# Mutations in a minibinder against an archaeal DUF2299 protein

The binder covered a stretch of β-sheet, with neighbouring helical and loop residues, on a DUF2299 domain-containing protein from a Sulfolobales archaeon. The surface mixed hydrophobic and charged side chains.

Target sequence: MASDAEVVNWFVELGMKVEKVTSGNYYFHITIGPPVGEGLKVSVLRKTPSSKYYVIAVNLDLPEDKLKERPELLTELKLDLLRMNVEFVFMPPDQEVPRTVQIAKLAFLDGLTSNEMLNLVTLVKNAAYLVLTRIYG

Starting 72-residue binder: DLPDTFVLPASLLDAEGRLLDRRFRVRRVGAPSDGETYVYKVEDDGLYVRLIPIMEGLYSVRFFPTRAAAEQ

Predicted structure:
């Protein structure tokens, strides 16, 4: 089974920018960013020492004006995310014009490999970029 | 800690690939596994749902035809 330290090392060895998050309630929480420059940072976390999975997540702020201009945009974003098979929630809930979206996937510890973790981080990152492309592209 | 009964909002794809936003009335069956995995029965339907809380308001949601499958 991979340890938290091994997971960190997988991304460090790829040259990714790995930063520890110390301000939350999670037992283990890092962010993973591109090796150089600016780009999306993806959180990888475990809630407790006994958690059987990592949470891989991105939180995006959504531009109110873009969502207001195109009322169908929220439906399109939900369809994109459903088709990518990621978990998501738009916040505040039940709003016609939400302000954020959280996108996530679980990575279960049993049998977890570096390739599997990288694929899931990439999936969540790609889902986040698709949302941004749909809104700004 | 999730309640015994609540209304679960979920976004789904229908058979034609269209967005279907649904609200499922669900009732907990059994105790939570490991304190992080919950199994509910969908009222008015023969389905069961496994919920894993990810963060506030966000769950991993998976439907199963039987309680045994959902508890696996």
């Amino acid at each position: 089974m991979a340890s938290d330290a091994e997971v960190v090392n997988w991304f460090v060895e790829l040259g990714m920018k790995v930063e520890k998050v110390t301000s939350g309630n999670y037992y283990f929480h890092i962010t993973i960013g591109p090796p150089v420059g600016e780009g999306l940072k993806v959180s990888v976390l475990r809630k407790t020492p006994s958690s059987k999975y990592y949470v891989i997540a991105v939180n995006l702020d959504l531009p109110e004006d873009k969502l207001k201009e195109r009322p169908e945009l929220l439906t399109e974003l939900k369809l994109d995310l459903l088709r990518m098979n990621v978990e998501f929630v738009f916040m505040p809930p039940d709003q016609e014009v939400p302000r954020t979206v959280q996108i996530a996937k679980l990575a279960f510890l049993d049998g977890l490999t570096s390739n599997e973790m990288l694929n899931l981080v990439t999936l969540v990152k790609n889902a986040a970029y698709l949302v941004l492309t749909r809104i700004y592209g | 800690d999730l309640p015994d009964t609540f209304v679960l909002p979920a976004s789904l794809l229908d058979a034609e690939g269209r967005l279907l936003d649904r609200r499922f009335r669900v009732r907990r069956v059994g105790a939570p596994s490991d304190g992080e995995t919950y199994v509910y029965k969908v009222e008015d339907d023969g389905l069961y749902v496994r919920l894993i809380p990810i963060m506030e308001g966000l769950y991993s949601v998976r439907f199963f035809p039987t309680r045994a499958a959902a508890e696996q």

All structures were computed, and each change in binding reflects a model's assessment of the predicted interface rather than a measurement. Each mutant was built on and compared with the baseline, the best design up to that point.

## The helical edge and the sheet face

Mutant 1 carried S11->D, in binder strand 1, where the serine lay against target L82. Predicted binding was weaker. The aspartate kept that contact and formed a salt bridge with target K78, but binder D21 lost its own bridge to this lysine. The two carboxylates may have competed for one partner.

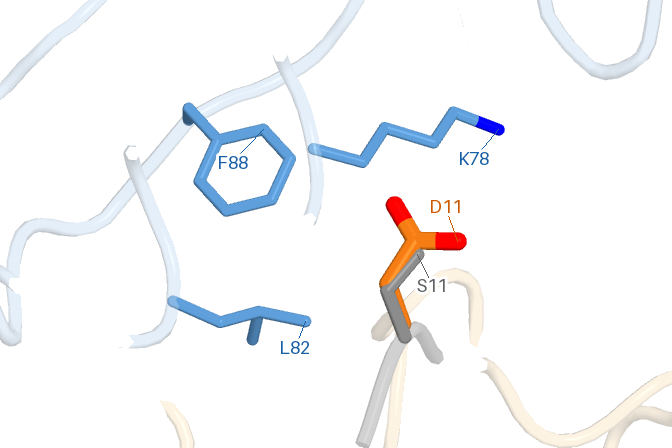
S11->D with target K78, L82 and F88; close-ups show the old side chain in gray, the new one in orange and target residues in blue. Here and below, any dashes link polar atoms that lie close in one sampled model; the text follows the consensus of the predictions, so the two can differ.

Mutant 2 introduced M55->F in strand 4, replacing a methionine that touched target Q102. The modelled interaction got stronger, and F55 entered the baseline. The ring retained Q102 and also reached target L45, V55 and A57, probably covering hydrophobic surface that the methionine had left open.

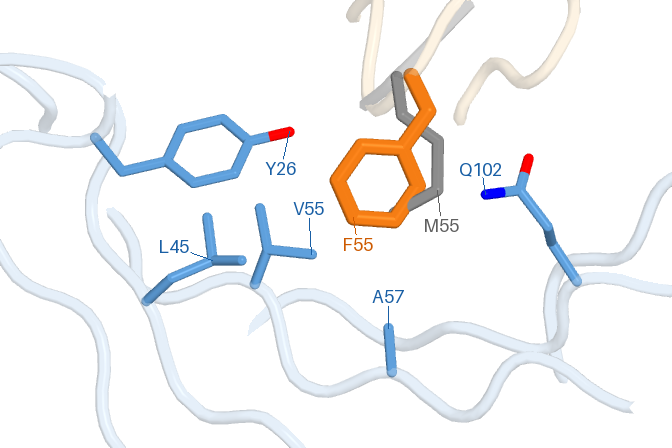
M55->F with target Y26, L45, V55, A57 and Q102.

Mutant 3 combined P9->Y/L47->R/F55->S. Binder P9 and L47 had no consistent partners, whereas F55 covered the patch just described. The combination was predicted to diminish binding. Y9 reached target D94, R47 stayed unengaged, and S55 traded the hydrophobic contacts for a hydrogen bond to target Q102. Backbone hydrogen bonds from binder P53 and I54 to target K47 disappeared, although P53 gained one to target Y53. No single mutation could be blamed.

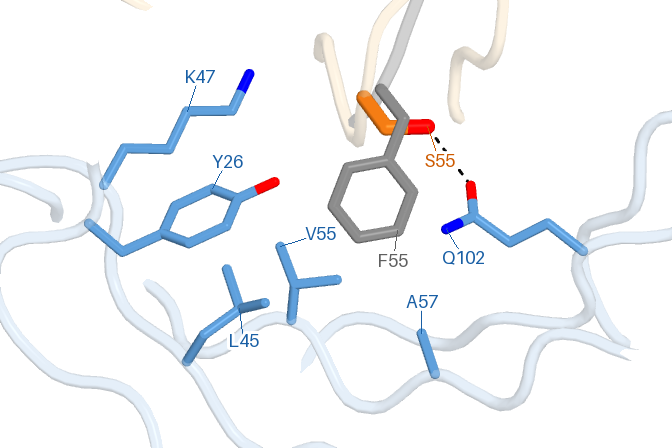
F55->S with target Y26, L45, K47, V55, A57 and Q102.

In mutant 4, L12->I/D21->E/R23->F, the original residues respectively grazed target L82, paired with target K78 and paired with target D94. Predicted binding weakened. I12 and E21 preserved their predecessors' contacts, but F23 found no lasting partner. Loss of the salt bridge to D94 was a plausible, though not isolated, cause.

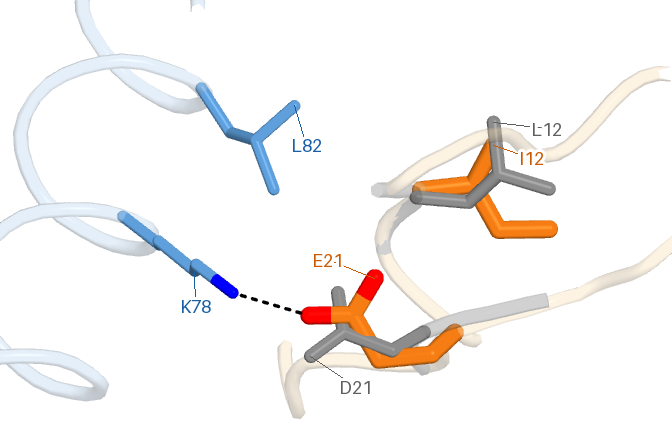
D21->E and L12->I with target K78 and L82.

Mutant 5, F55->S/V61->M, removed the ring from the hydrophobic patch and replaced a valine that only brushed target E87. It was predicted to be neutral and was not retained. S55 again hydrogen-bonded to target Q102, M61 remained marginal, and binder L58 gained contact with Q102. These contacts may have offset the missing ring, so serine alone need not explain mutant 3.

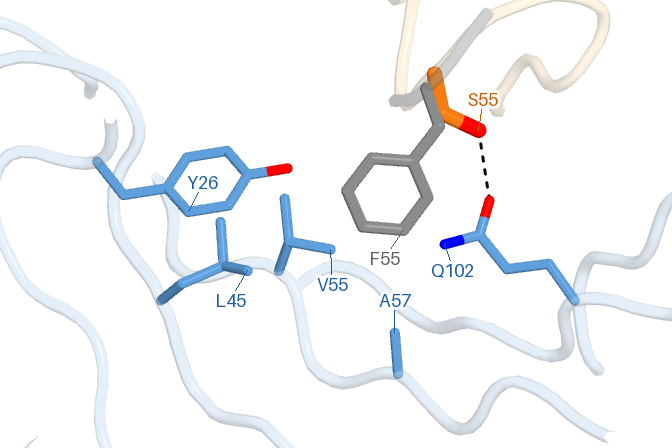
F55->S with target Y26, L45, V55, A57 and Q102.

Mutant 6, S11->K/P53->I, altered the serine beside target L82 and a proline whose backbone bonded to target K47. The modelled interaction became much weaker. I53 kept the backbone bond, but K11 hardly reached L82, binder L19 lost target T75 and K78, and the D21–K78 salt bridge broke. A lysine near K78 may have unsettled the helical edge, though the proline's removal could also have contributed.

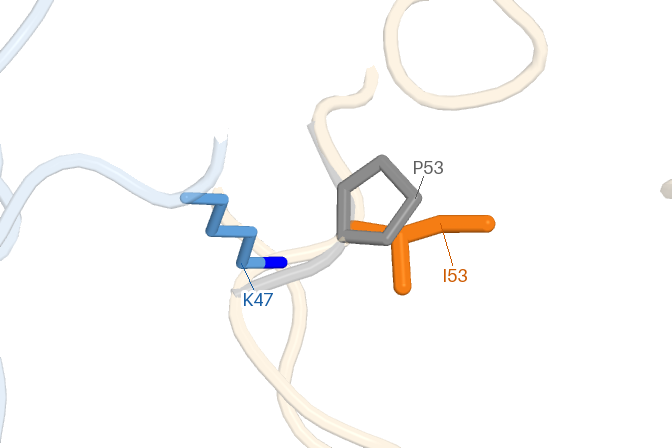
P53->I with target K47.

## Binder strands 4 and 5 over the sheet

Mutant 7 paired L12->I, at the fringe of target L82, with L58->F, where the strand 5 leucine rested on target E87, F88 and V89. The pair was predicted to boost binding, and both mutations were carried forward. I12 remained peripheral, while F58 extended to target Q102 and A104. Binder S60 gained a hydrogen bond to E87, P53 switched its backbone bond from target K47 to Y53, and the binder's S11 and F55 lost L82 and Q102, respectively. Broader coverage by the new ring was the likeliest explanation.

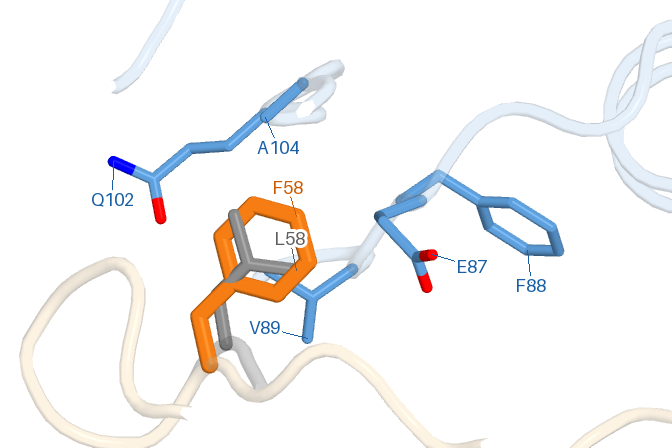
L58->F with target E87, F88, V89, Q102 and A104.

Mutant 8 was I52->V/I54->V. Binder I52 had contacted target Y53, L106 and F108, while I54 lay on target V55, E87 and A104 and made a backbone bond to K47. Predicted binding was far weaker, and the pose shifted. V52 lost F108; V54 touched target V55 and Q102, with its backbone now bonded to target Y26. Binder F55 also left target Y26 and V55. Each valine lacked just one carbon, suggesting that this strand depended on a close fit.

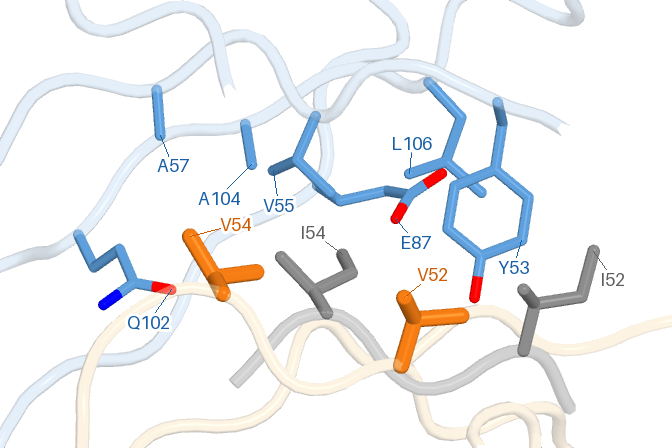
I54->V and I52->V with target Y53, V55, A57, E87, Q102, A104 and L106.

Mutant 9, F55->M/F58->L, restored the starting residues in place of rings that together spanned target Y26, L45, V55, A57, E87, F88, V89, Q102 and A104. This was predicted to be strongly deleterious. M55 touched only Q102, L58 withdrew to E87, F88 and V89, and binder S60 lost its hydrogen bond. The shrunken footprint probably accounted for the decline.

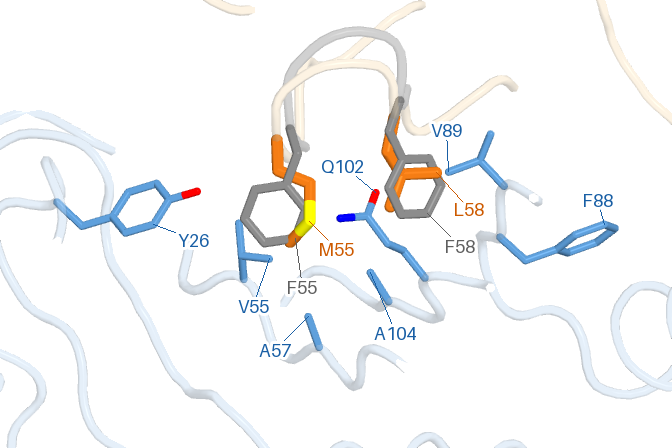
F58->L and F55->M with target Y26, V55, A57, F88, V89, Q102 and A104.

## Rim and central contacts

Mutant 10, P9->Y/V61->Y, replaced an unengaged proline and the valine at the margin of target E87. Predicted binding was stronger, and both tyrosines joined the baseline. Y9 lay against target loop residues P93 and D94, whereas Y61 stayed marginal. Binder P53 regained its bond to target K47 and D21 gained packing against target K78, though I52 lost target F108. Aromatic rings often stack well on proline, which may have helped, but Y9 had also appeared in mutant 3 and was never tested alone.

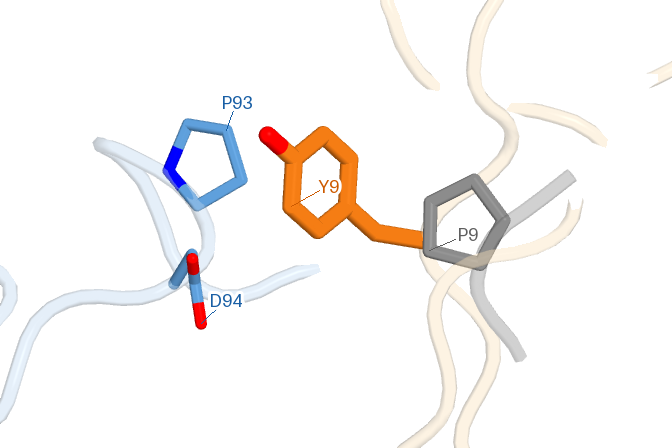
P9->Y with target P93 and D94.

Mutant 11 carried I52->V alone, at a residue then touching target Y53 and L106. The modelled interaction weakened sharply. V52 kept only L106, binder P53 and I54 lost their backbone bonds to target K47, and I54 left target E87. New contacts, including a salt bridge from binder R62 to E87, did not compensate. The isoleucine's extra carbon apparently helped to seat the whole strand.

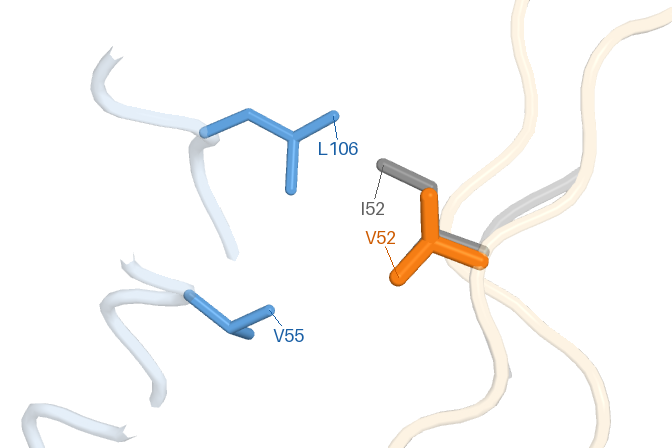
I52->V with target V55 and L106, the old binder being laid onto the new pose.

Mutant 12 placed L19->F in strand 2, where the leucine met target helical residues T75, K78 and L79. Predicted binding was essentially unchanged, and leucine stayed. The ring kept these partners and added target L82, suggesting room for a larger side chain but little benefit from one.

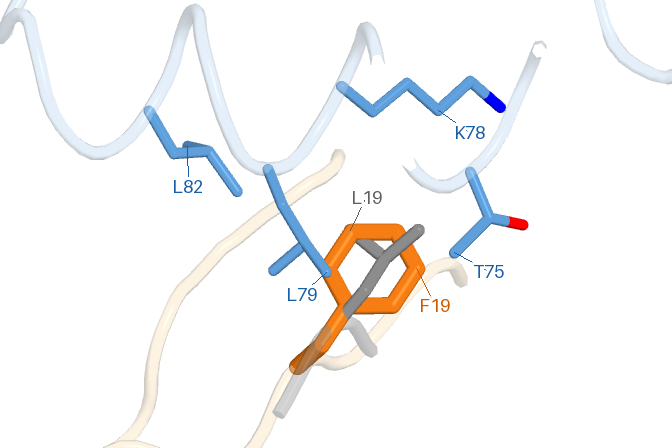
L19->F with target T75, K78, L79 and L82.

Mutant 13 comprised Y9->F/G17->D/F58->L. Binder Y9 had covered target P93 and D94, G17 had skirted target L79 and R83, and F58 had stretched across the sheet. The set was predicted to be deleterious. F9 and D17 preserved the earlier contacts, but L58 lost target Q102 and A104. Although binder I52, I54 and F55 each gained contact, the smaller residue at 58 was the likeliest cause, consistent with mutants 7 and 9.

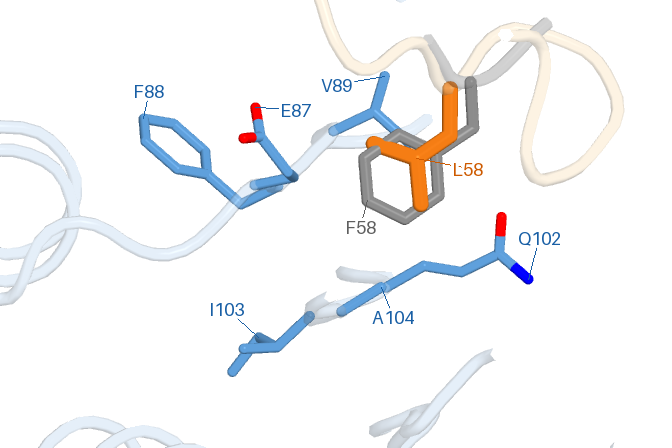
F58->L with target E87, F88, V89, Q102, I103 and A104.

In mutant 14, E36->D/S60->N, the loop glutamate had leaned on target Y53 and the serine had hydrogen-bonded to target E87. The modelled interaction stayed about the same, so neither mutation was kept. D36 scarcely reached Y53, while N60 maintained the hydrogen bond and added target L106. Either these differences mattered little or they cancelled.

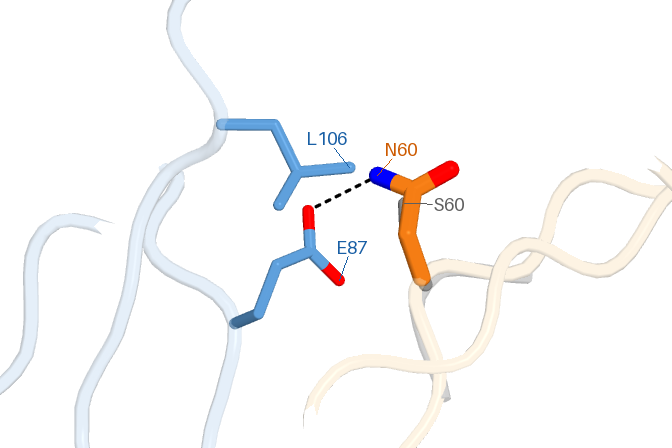
S60->N with target E87 and L106.

## Binder strand 2 and the adjoining loop

Mutant 15, F24->L/P32->T/S33->E, changed a strand residue and two loop residues, none in sustained contact with the target. The combination was predicted to be beneficial and became the baseline. The replacements made no sustained contacts either, so the interface did not explain the gain.

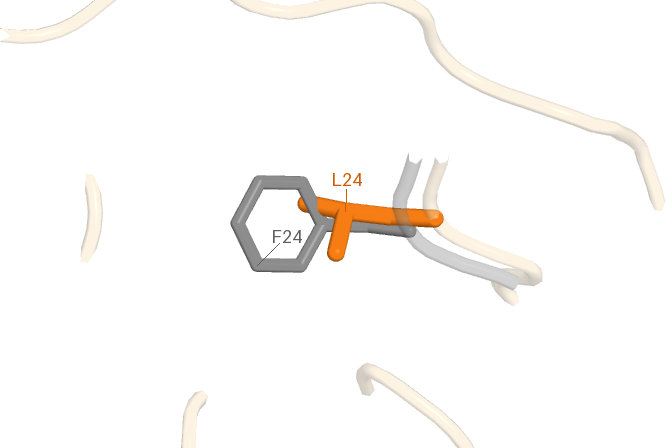
F24->L, with no target residue close enough to be drawn.

Mutant 16 introduced R27->T at another strand 2 position without a regular partner. It was predicted to be neutral, and arginine was retained. The threonine likewise stayed clear of the target, which probably explained the lack of effect.

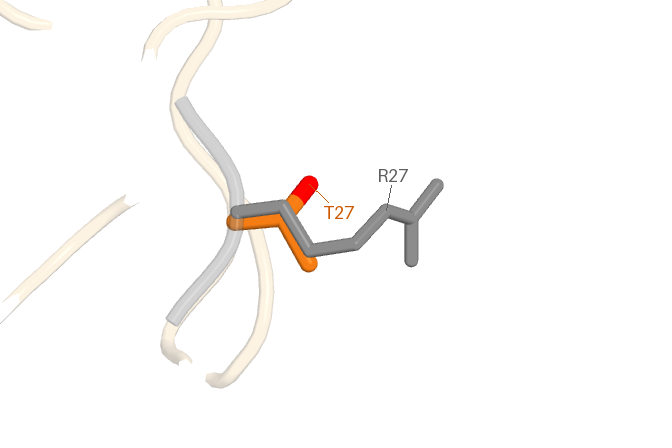
R27->T, with no target residue close enough to be drawn.

## Preferences of the target surface

The best design overall was mutant 15, which differed from the start by P9->Y/L12->I/F24->L/P32->T/S33->E/M55->F/L58->F/V61->Y. Its predicted binding was far stronger than the starting binder's, and its interface was modelled with confidence.

Final sequence: DLPDTFVLYASILDAEGRLLDRRLRVRRVGATEDGETYVYKVEDDGLYVRLIPIFEGFYSYRFFPTRAAAEQ

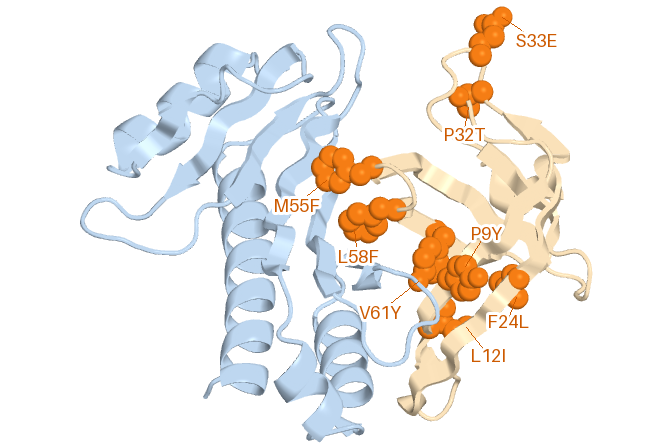
The final complex, with the target in pale blue, the binder in pale orange and side chains that differ from the start as orange spheres.

The predictions favored hydrophobic coverage of the target's sheet by binder strands 4 and 5. The clearest preference was isoleucine at 52, against target Y53 and L106, alongside I54 and the backbone bonds from binder 53 and 54 to target K47. Phenylalanine was favored at 55, over target Y26, L45, V55 and A57, although serine was tolerated in one combination. It was also favored at 58, between target E87–V89 and Q102–A104, where the evidence came only from combined mutations.

Around this core, the models favored keeping binder D21 paired with target K78. They accepted leucine or phenylalanine at 19 against the helix, and serine or asparagine at 60 as a hydrogen-bond partner for target E87. More tentatively, they supported a tyrosine at 9 against target P93 and an arginine at 23 near target D94. They argued against placing a charge at 11, returning to leucine at 58 and, most clearly, shortening I52 to valine.